The surface this nanobody covers on Glutaredoxin 2, from an unclassified Nocardioides, is formed mainly by one face of a helix and the strands beside it. It mixes hydrophobic side chains with acidic and other polar groups.

Target sequence: MPLIPPVHHSAGTPATGSQPAAAMRVTVVESEACHFCEDALAALSGFAQDHEFALDVVDIRSQTGQALVQRHRPSLTPLVLVDGEFFSQGRLPRRKFAKLLTARGLDG

Starting nanobody: QVQLQESGGGLVQAGGSLRLSCAASGSIDRNTLMGWYRQAPGKQRELVAVILAGYTRYADSVKGRFTISRDNAKNTVYLQMDSLRPEDTAVYYCNALVLTYTRGNYWGQGTQVTVSS

Backbone model:
Amino acid sequence: MPLIPPVHHSAGTPATGSQPAAAMRVTVVESEACHFCEDALAALSGFAQDHEFALDVVDIRSQTGQALVQRHRPSLTPLVLVDGEFFSQGRLPRRKFAKLLTARGLDG
Amino acid sequence: QVQLQESGGGLVQAGGSLRLSCAASGSIDRNTLMGWYRQAPGKQRELVAVILAGYTRYADSVKGRFTISRDNAKNTVYLQMDSLRPEDTAVYYCNALVLTYTRGNYWGQGTQVTVSS
């Protein structure tokens, strides 16, 4: 599941076909032996069963994971991004995430 | 397209064990949310266990007795069911939720598990 451009088109160009800019994308940068990562992924998998968002799980040691850590400089894992922007680190704030789903019209 | 085929169901005495297998064909990866669900006669389908990128979650009624696992080389998800009870009697379904922005939700045909007293 690549970033915005390869599966898709820029937001300002409503091309024919797909509408990937409408889909919320959650990225989780995780490490081994990480209790907060287990908690976050359990919560997100539950949300994903009831709400339509994409979920990418990225190993912190991968090239992509390292690039994200360098950009966002988290002090805790997991690092959670929504549409490429910082959302949380460490324990996933479930109420904040649920409010985000509602704000995006994804609570259905 | 993903096709899922369950196997390993059957009749077993209470206290016994069964291992269910779910062979997947098509495109799944470690970021696909795989799971087992079950439906008893006259009841709604309920979650049993899920696995995503090696992380697992279980329904409270099966914690400590059931174990979900995944063999990526064989493209197969397993459910080890120990200490079976008559209440575990149900049709067990494998599920794959491909979490891309175009989402794919795939179900197997189900395998019957019957636990007798």

All structures and outcomes here are computed, not measured: each effect reflects how a structure prediction rates the interface. Numbering runs sequentially along each chain, with no antibody scheme. Every mutation is in the binder, and each mutant is made from and compared with the reference, the best design so far.

Problem. In the starting design, neither G54 in CDR2 nor N105 in CDR3 keeps steady contact with the target. What does G54→S + N105→D do?

Solution. The mutant performs about level with the reference in silico and is set aside. The pose shifts and S54 hydrogen-bonds to target E30. Binder Y55 gains packing on target A42 but lets go of target E30 and S31, so gains and losses may cancel.

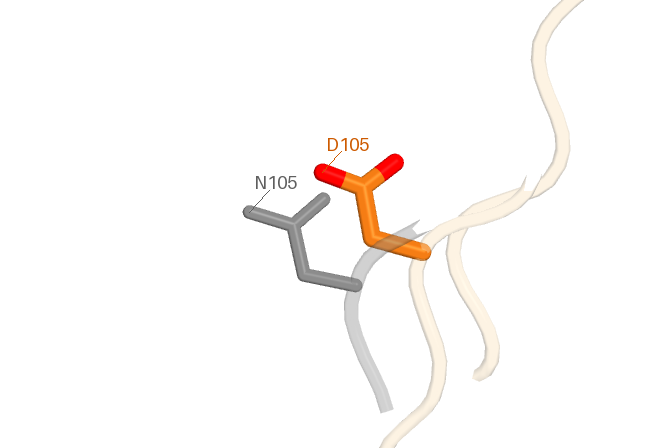
N105→D, with the old side chain gray and the new one orange; target residues, blue in close-ups, are too distant to be drawn here. Here and below, any dashes link polar atoms that lie close in one sampled model; the text goes by what most predictions agree on, which may be fewer bonds.

Problem. L97 in CDR3 rests against Q49 of the target helix. How does L97→E fare?

Solution. It underperforms badly in silico, and no reliable pose emerges. Glutamate probably gives up the leucine's packing while bringing a charge into a partly covered spot.

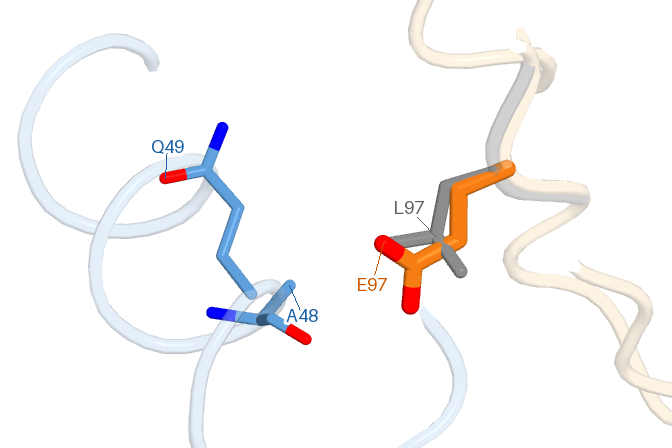
L97→E, overlaid on the reference pose, with target A48 and Q49.

Problem. N31 in CDR1 only grazes the target's strand residues L55 and V57. What follows from N31→I?

Solution. This mutant underperforms in silico, with its placement uncertain. Although those neighbours are hydrophobic, a branched, nonpolar side chain may fit poorly beside the strand's polar backbone.

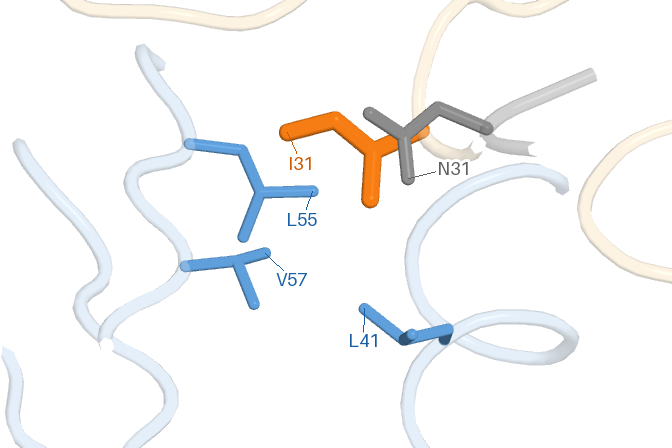
N31→I with target L41, L55 and V57.

Problem. R30 in CDR1 forms a salt bridge with target E30, and T100 in CDR3 brushes target A54. What about R30→V + T100→W?

Solution. The pair underperforms by a wide margin in silico and yields no trustworthy pose. Valine cannot keep the salt bridge, and tryptophan may be too bulky, but their effects cannot be separated.

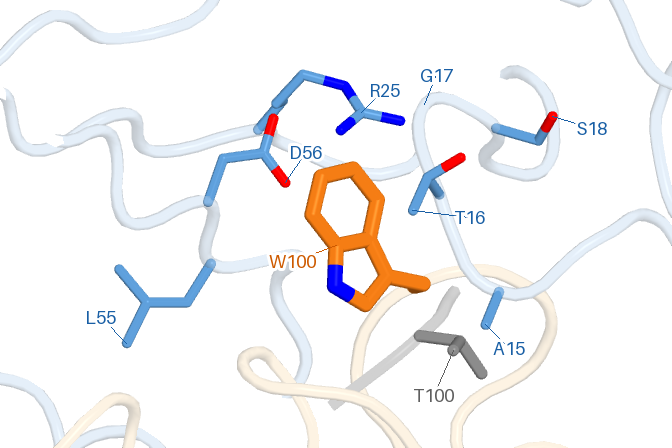
T100→W with target A15 to S18, R25, L55 and D56.

Problem. Binder N31 lies just within reach of target L55 and V57. What happens when N31→Q extends its amide by one carbon?

Solution. In silico, the mutant greatly underperforms. No dependable pose shows why, but since the amide is unchanged, the extra length is the likely difficulty.

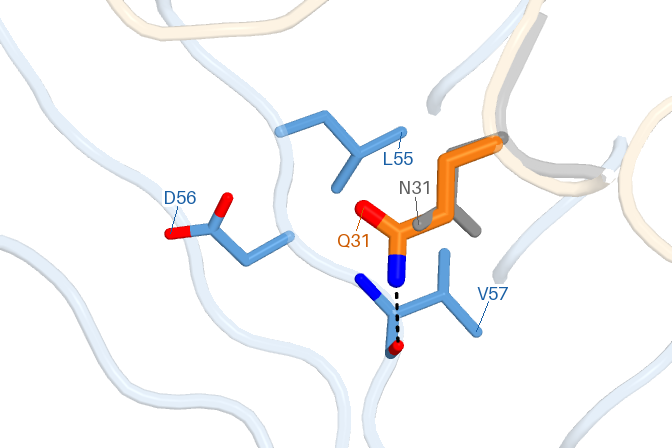
N31→Q with target L55, D56 and V57.

Problem. Binder N31 skims target L55 and V57, while binder G54 has no regular partner. How does N31→S + G54→S compare?

Solution. It outperforms the reference in silico, and both serines are carried forward. In a shifted pose, binder S31 packs against target D56 and hydrogen-bonds to the backbone of target V57. S54 bonds to target E30 through both backbone and side chain, while binder Y55 again trades target E30 and S31 for A42. A small hydroxyl at 31 plausibly lets CDR1 approach the strand, though neither serine is tested alone.

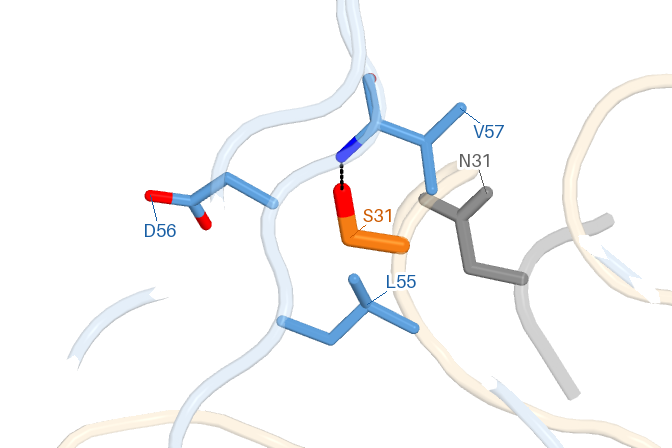
N31→S with target L55, D56 and V57.

Problem. Y55 in CDR2 now lies against L41 and A42 of the target helix. What does Y55→R bring?

Solution. The mutant underperforms heavily in silico and cannot be placed with confidence. Despite acidic target residues nearby, this hydrophobic patch seems better served by an aromatic ring.

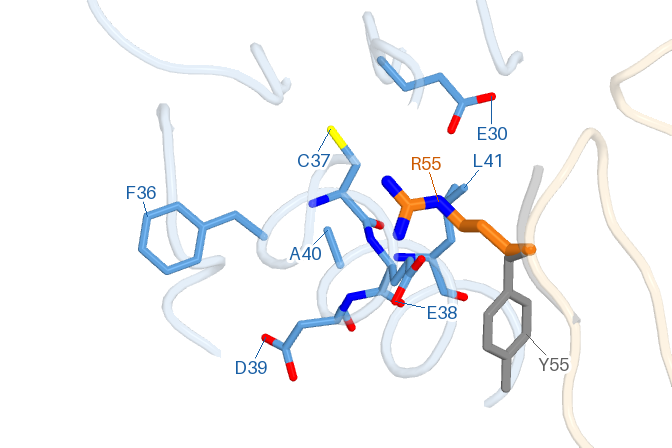
Y55→R, overlaid on the reference pose, with target E30 and F36 to L41.

Problem. Binder S31 touches target D56 and bonds to the backbone of target V57. What is the effect of S31→F?

Solution. Phenylalanine underperforms severely in silico, leaving the pose unresolved. It lacks the hydroxyl, and its ring probably needs more room than the strand allows.

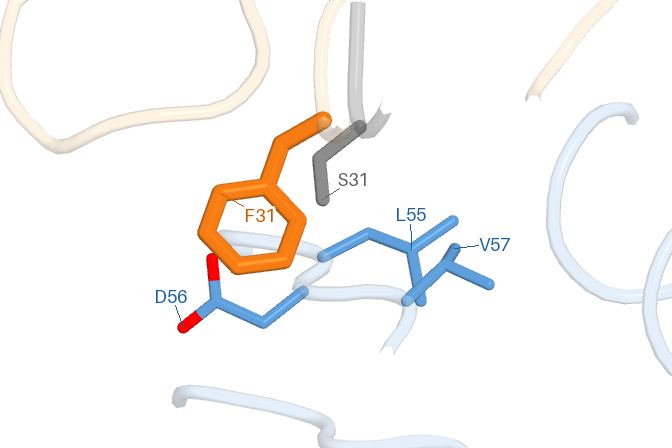
S31→F, overlaid on the reference pose, with target L55, D56 and V57.

Problem. A53 in CDR2 sits against target V57. Where does A53→D leave the design?

Solution. It underperforms sharply in silico, with no convincing pose. A carboxylate here would probably face a hydrophobic valine and be repelled by nearby target E30.

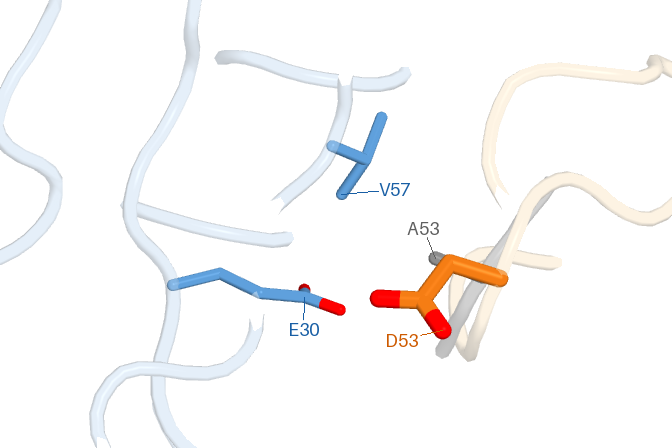
A53→D, overlaid on the reference pose, with target E30 and V57.

Problem. Binder S31 meets the target strand at D56 and V57. How does S31→H, with its polar ring, perform?

Solution. By a large margin, it underperforms in silico, and its arrangement on the target is uncertain. The ability to hydrogen-bond apparently does not make up for bulk.

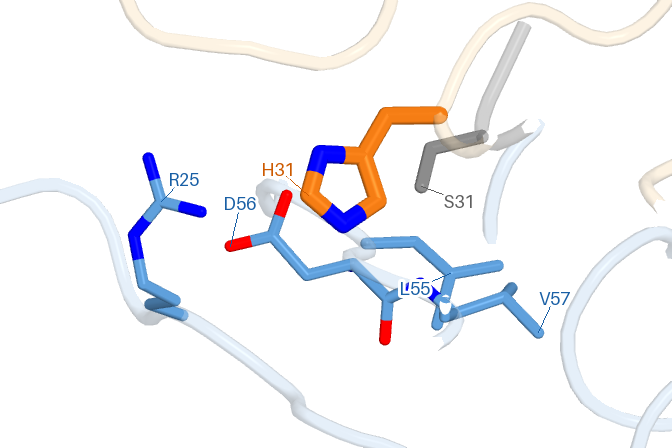
S31→H, overlaid on the reference pose, with target R25, L55, D56 and V57.

Problem. L33 in CDR1 leans on target S45 and Q49. R103 in CDR3 hydrogen-bonds to the target backbone at A48 and H51 and lies along target E52. What comes of L33→Y + R103→N?

Solution. The double mutant greatly underperforms in silico and has no reliable pose. Tyrosine may crowd the helix, and asparagine may be too short to reach the backbone; either or both could be responsible.

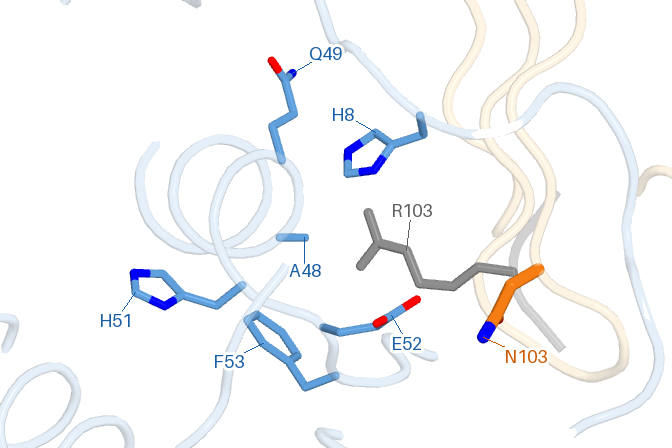
R103→N, overlaid on the reference pose, with target residues including A48, Q49, H51 and E52.

Problem. Binder S31 contacts target D56 and V57, whereas Y106 in CDR3 has no lasting target contact. What does S31→R + Y106→L do?

Solution. In silico it underperforms steeply, without a settled pose. Arginine could in principle pair with target D56, but the result fits the other large residues tried at 31. A cost from Y106→L cannot be excluded.

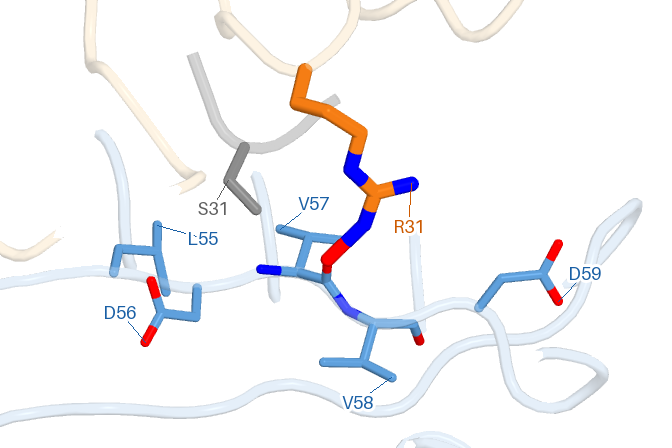
S31→R with the target strand from L55 to D59.

Problem. Binder L33 packs against target S45 and Q49. What happens when L33→I moves the side chain's branch point?

Solution. The mutant outperforms in silico and becomes the reference. I33 keeps target S45 but leaves Q49, and as the pose shifts, binder L52 gains packing on target L41 and L55. The benefit may therefore be indirect, with isoleucine letting CDR2 settle between helix and strand.

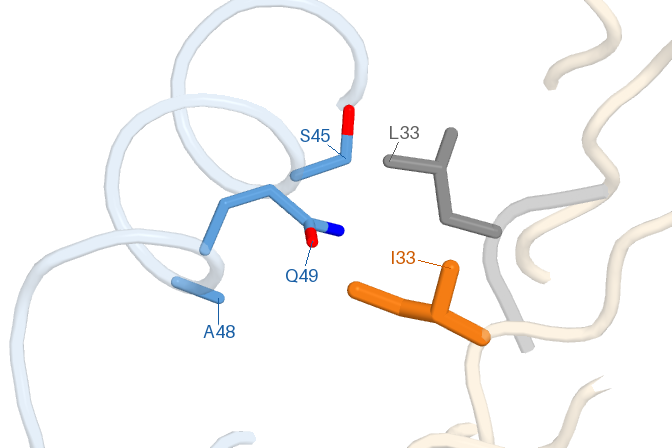
L33→I with target S45, A48 and Q49.

Problem. Binder Y55 covers target L41 and A42, and G104 in CDR3 makes no consistent contact. How does Y55→R + G104→V fare?

Solution. It underperforms the reference in silico. In a shifted pose, R55 forms a salt bridge with target E30, bonds to the backbone of target S31 and packs against target E38 and L41. Binder Y37 and T100 gain hydrogen bonds to target Q49 and R25, respectively. However, binder S31, S54 and R103 lose theirs to target D56, E30 and H51. Arginine may compete with S54 for the same glutamate, though valine's share is unknown.

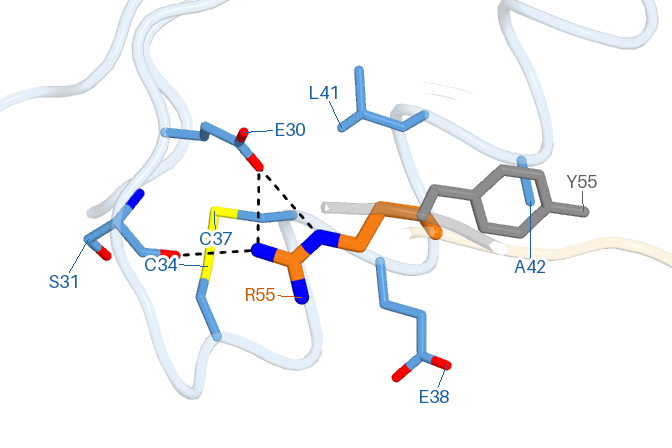
Y55→R with target residues including E30, S31, E38, L41 and A42.

Problem. L52 in CDR2 nestles among target L41, L55 and V57. What results from L52→H?

Solution. Histidine underperforms drastically in silico, and the complex has no clear geometry. A flat, polar ring is probably a poor match for these aliphatic side chains.

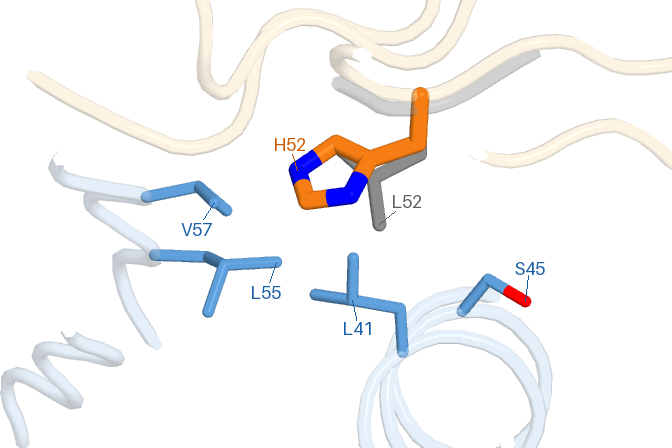
L52→H, overlaid on the reference pose, with target L41, S45, L55 and V57.

Problem. Y101 in CDR3 shares a backbone-to-backbone hydrogen bond with target A22. What does Y101→I change?

Solution. The mutant roughly matches the reference in silico, so tyrosine stays. The pose shifts, and I101 only brushes target P5, V7 and A54. Neither the ring nor that backbone bond appears essential.

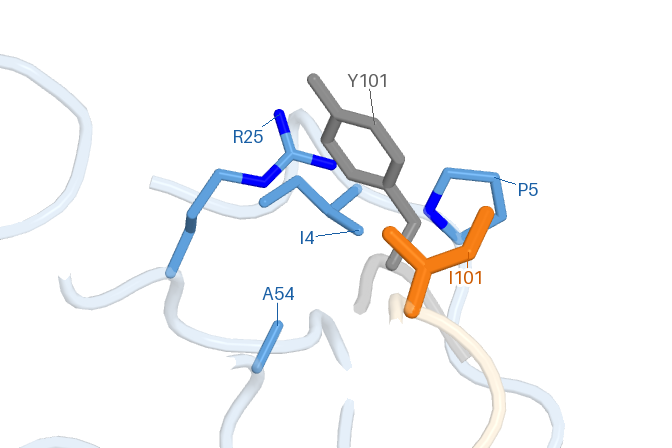
Y101→I with target I4, P5, R25 and A54.

Problem. Binder L52 contacts target L41, L55 and V57. How does the longer, flexible side chain of L52→K do there?

Solution. It underperforms by far in silico, giving no credible pose. Lysine's charged tip would probably have to shed water without finding a partner in this hydrophobic patch.

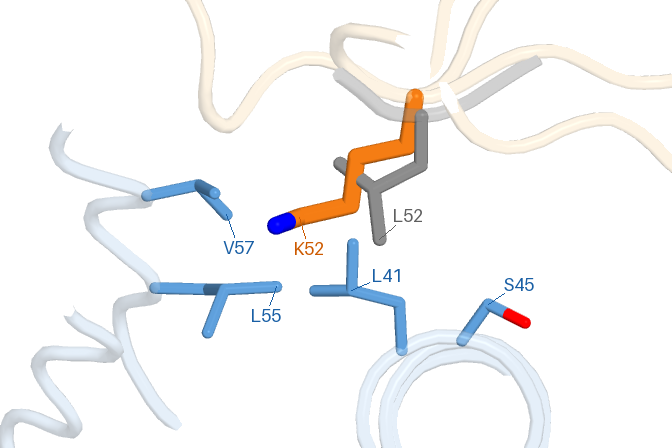
L52→K, overlaid on the reference pose, with target L41, S45, L55 and V57.

Problem. N105 in CDR3 now lightly touches G12, in a loop near the target's N-terminus. What does N105→D do on its own?

Solution. This mutant outperforms in silico and is the new reference. The pose shifts, yet D105 merely grazes target S10, A11 and G12, so the contacts do not explain the gain. Paired with G54→S in the starting design, the same mutation makes no clear difference, which suggests that context matters.

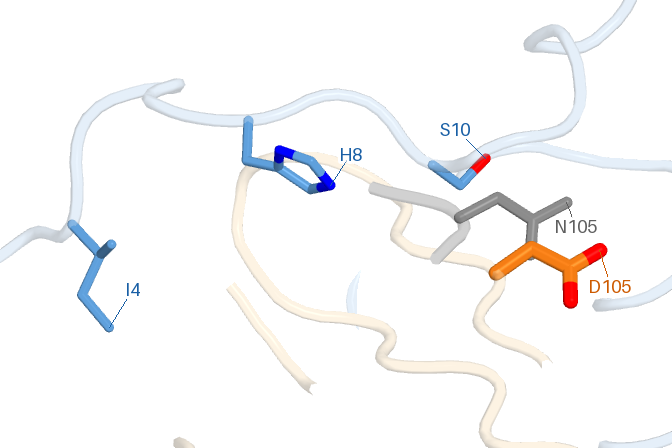
N105→D with target I4, H8 and S10.

Problem. Binder I33 rests on target S45. What is the effect of I33→V, which keeps the branch but removes one carbon?

Solution. Valine underperforms in silico, and isoleucine stays. The pose shifts and V33 holds no steady contact, probably because it is too short to reach the helix.

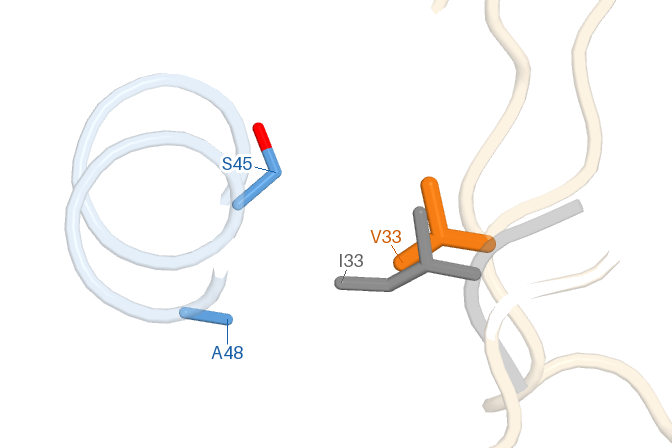
I33→V with target S45 and A48.

The best design overall carries N31→S + L33→I + G54→S + N105→D. It far outperforms the starting nanobody in silico, and its interface is predicted with confidence.

Final nanobody: QVQLQESGGGLVQAGGSLRLSCAASGSIDRSTIMGWYRQAPGKQRELVAVILASYTRYADSVKGRFTISRDNAKNTVYLQMDSLRPEDTAVYYCNALVLTYTRGDYWGQGTQVTVSS

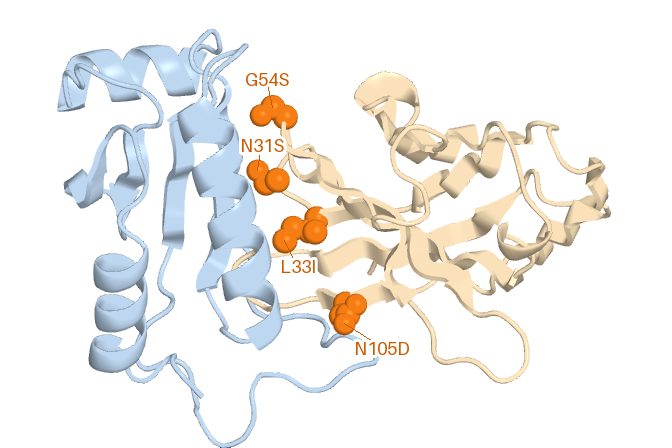
The whole final complex, with the target pale blue, the binder pale orange and the side chains that differ from the start as orange spheres.

What, then, does this target want from a binder? The predictions favor a hydrophobic centre over target L41, A42, L55 and V57, supplied in CDR2 by aliphatic L52, small A53 and aromatic Y55. Beside it, at binder position 33, isoleucine against target S45 does better than leucine or valine.

Around that centre, they favor polar groups of suitable reach. Binder R30 forms a salt bridge with target E30, and binder S54 hydrogen-bonds to the same glutamate. Position 31 does best with serine, which bonds to target D56 and the backbone of target V57. In CDR3, L99 packs against target A48, A54 and L55 and pairs with the strand's backbone, while R103 bonds to the target backbone at A48 and Q49. The roles of R30, S54, L99 and R103 rest mainly on modelled contacts, since none is varied alone. Aspartate is favored at binder position 105 in this setting, for no evident structural reason, and position 101 tolerates isoleucine.

The predictions disfavor anything bulkier than asparagine at binder position 31, a shortened side chain at 33, histidine or lysine at 52, acids at 53 and 97, and arginine at 55, even when it gains a salt bridge.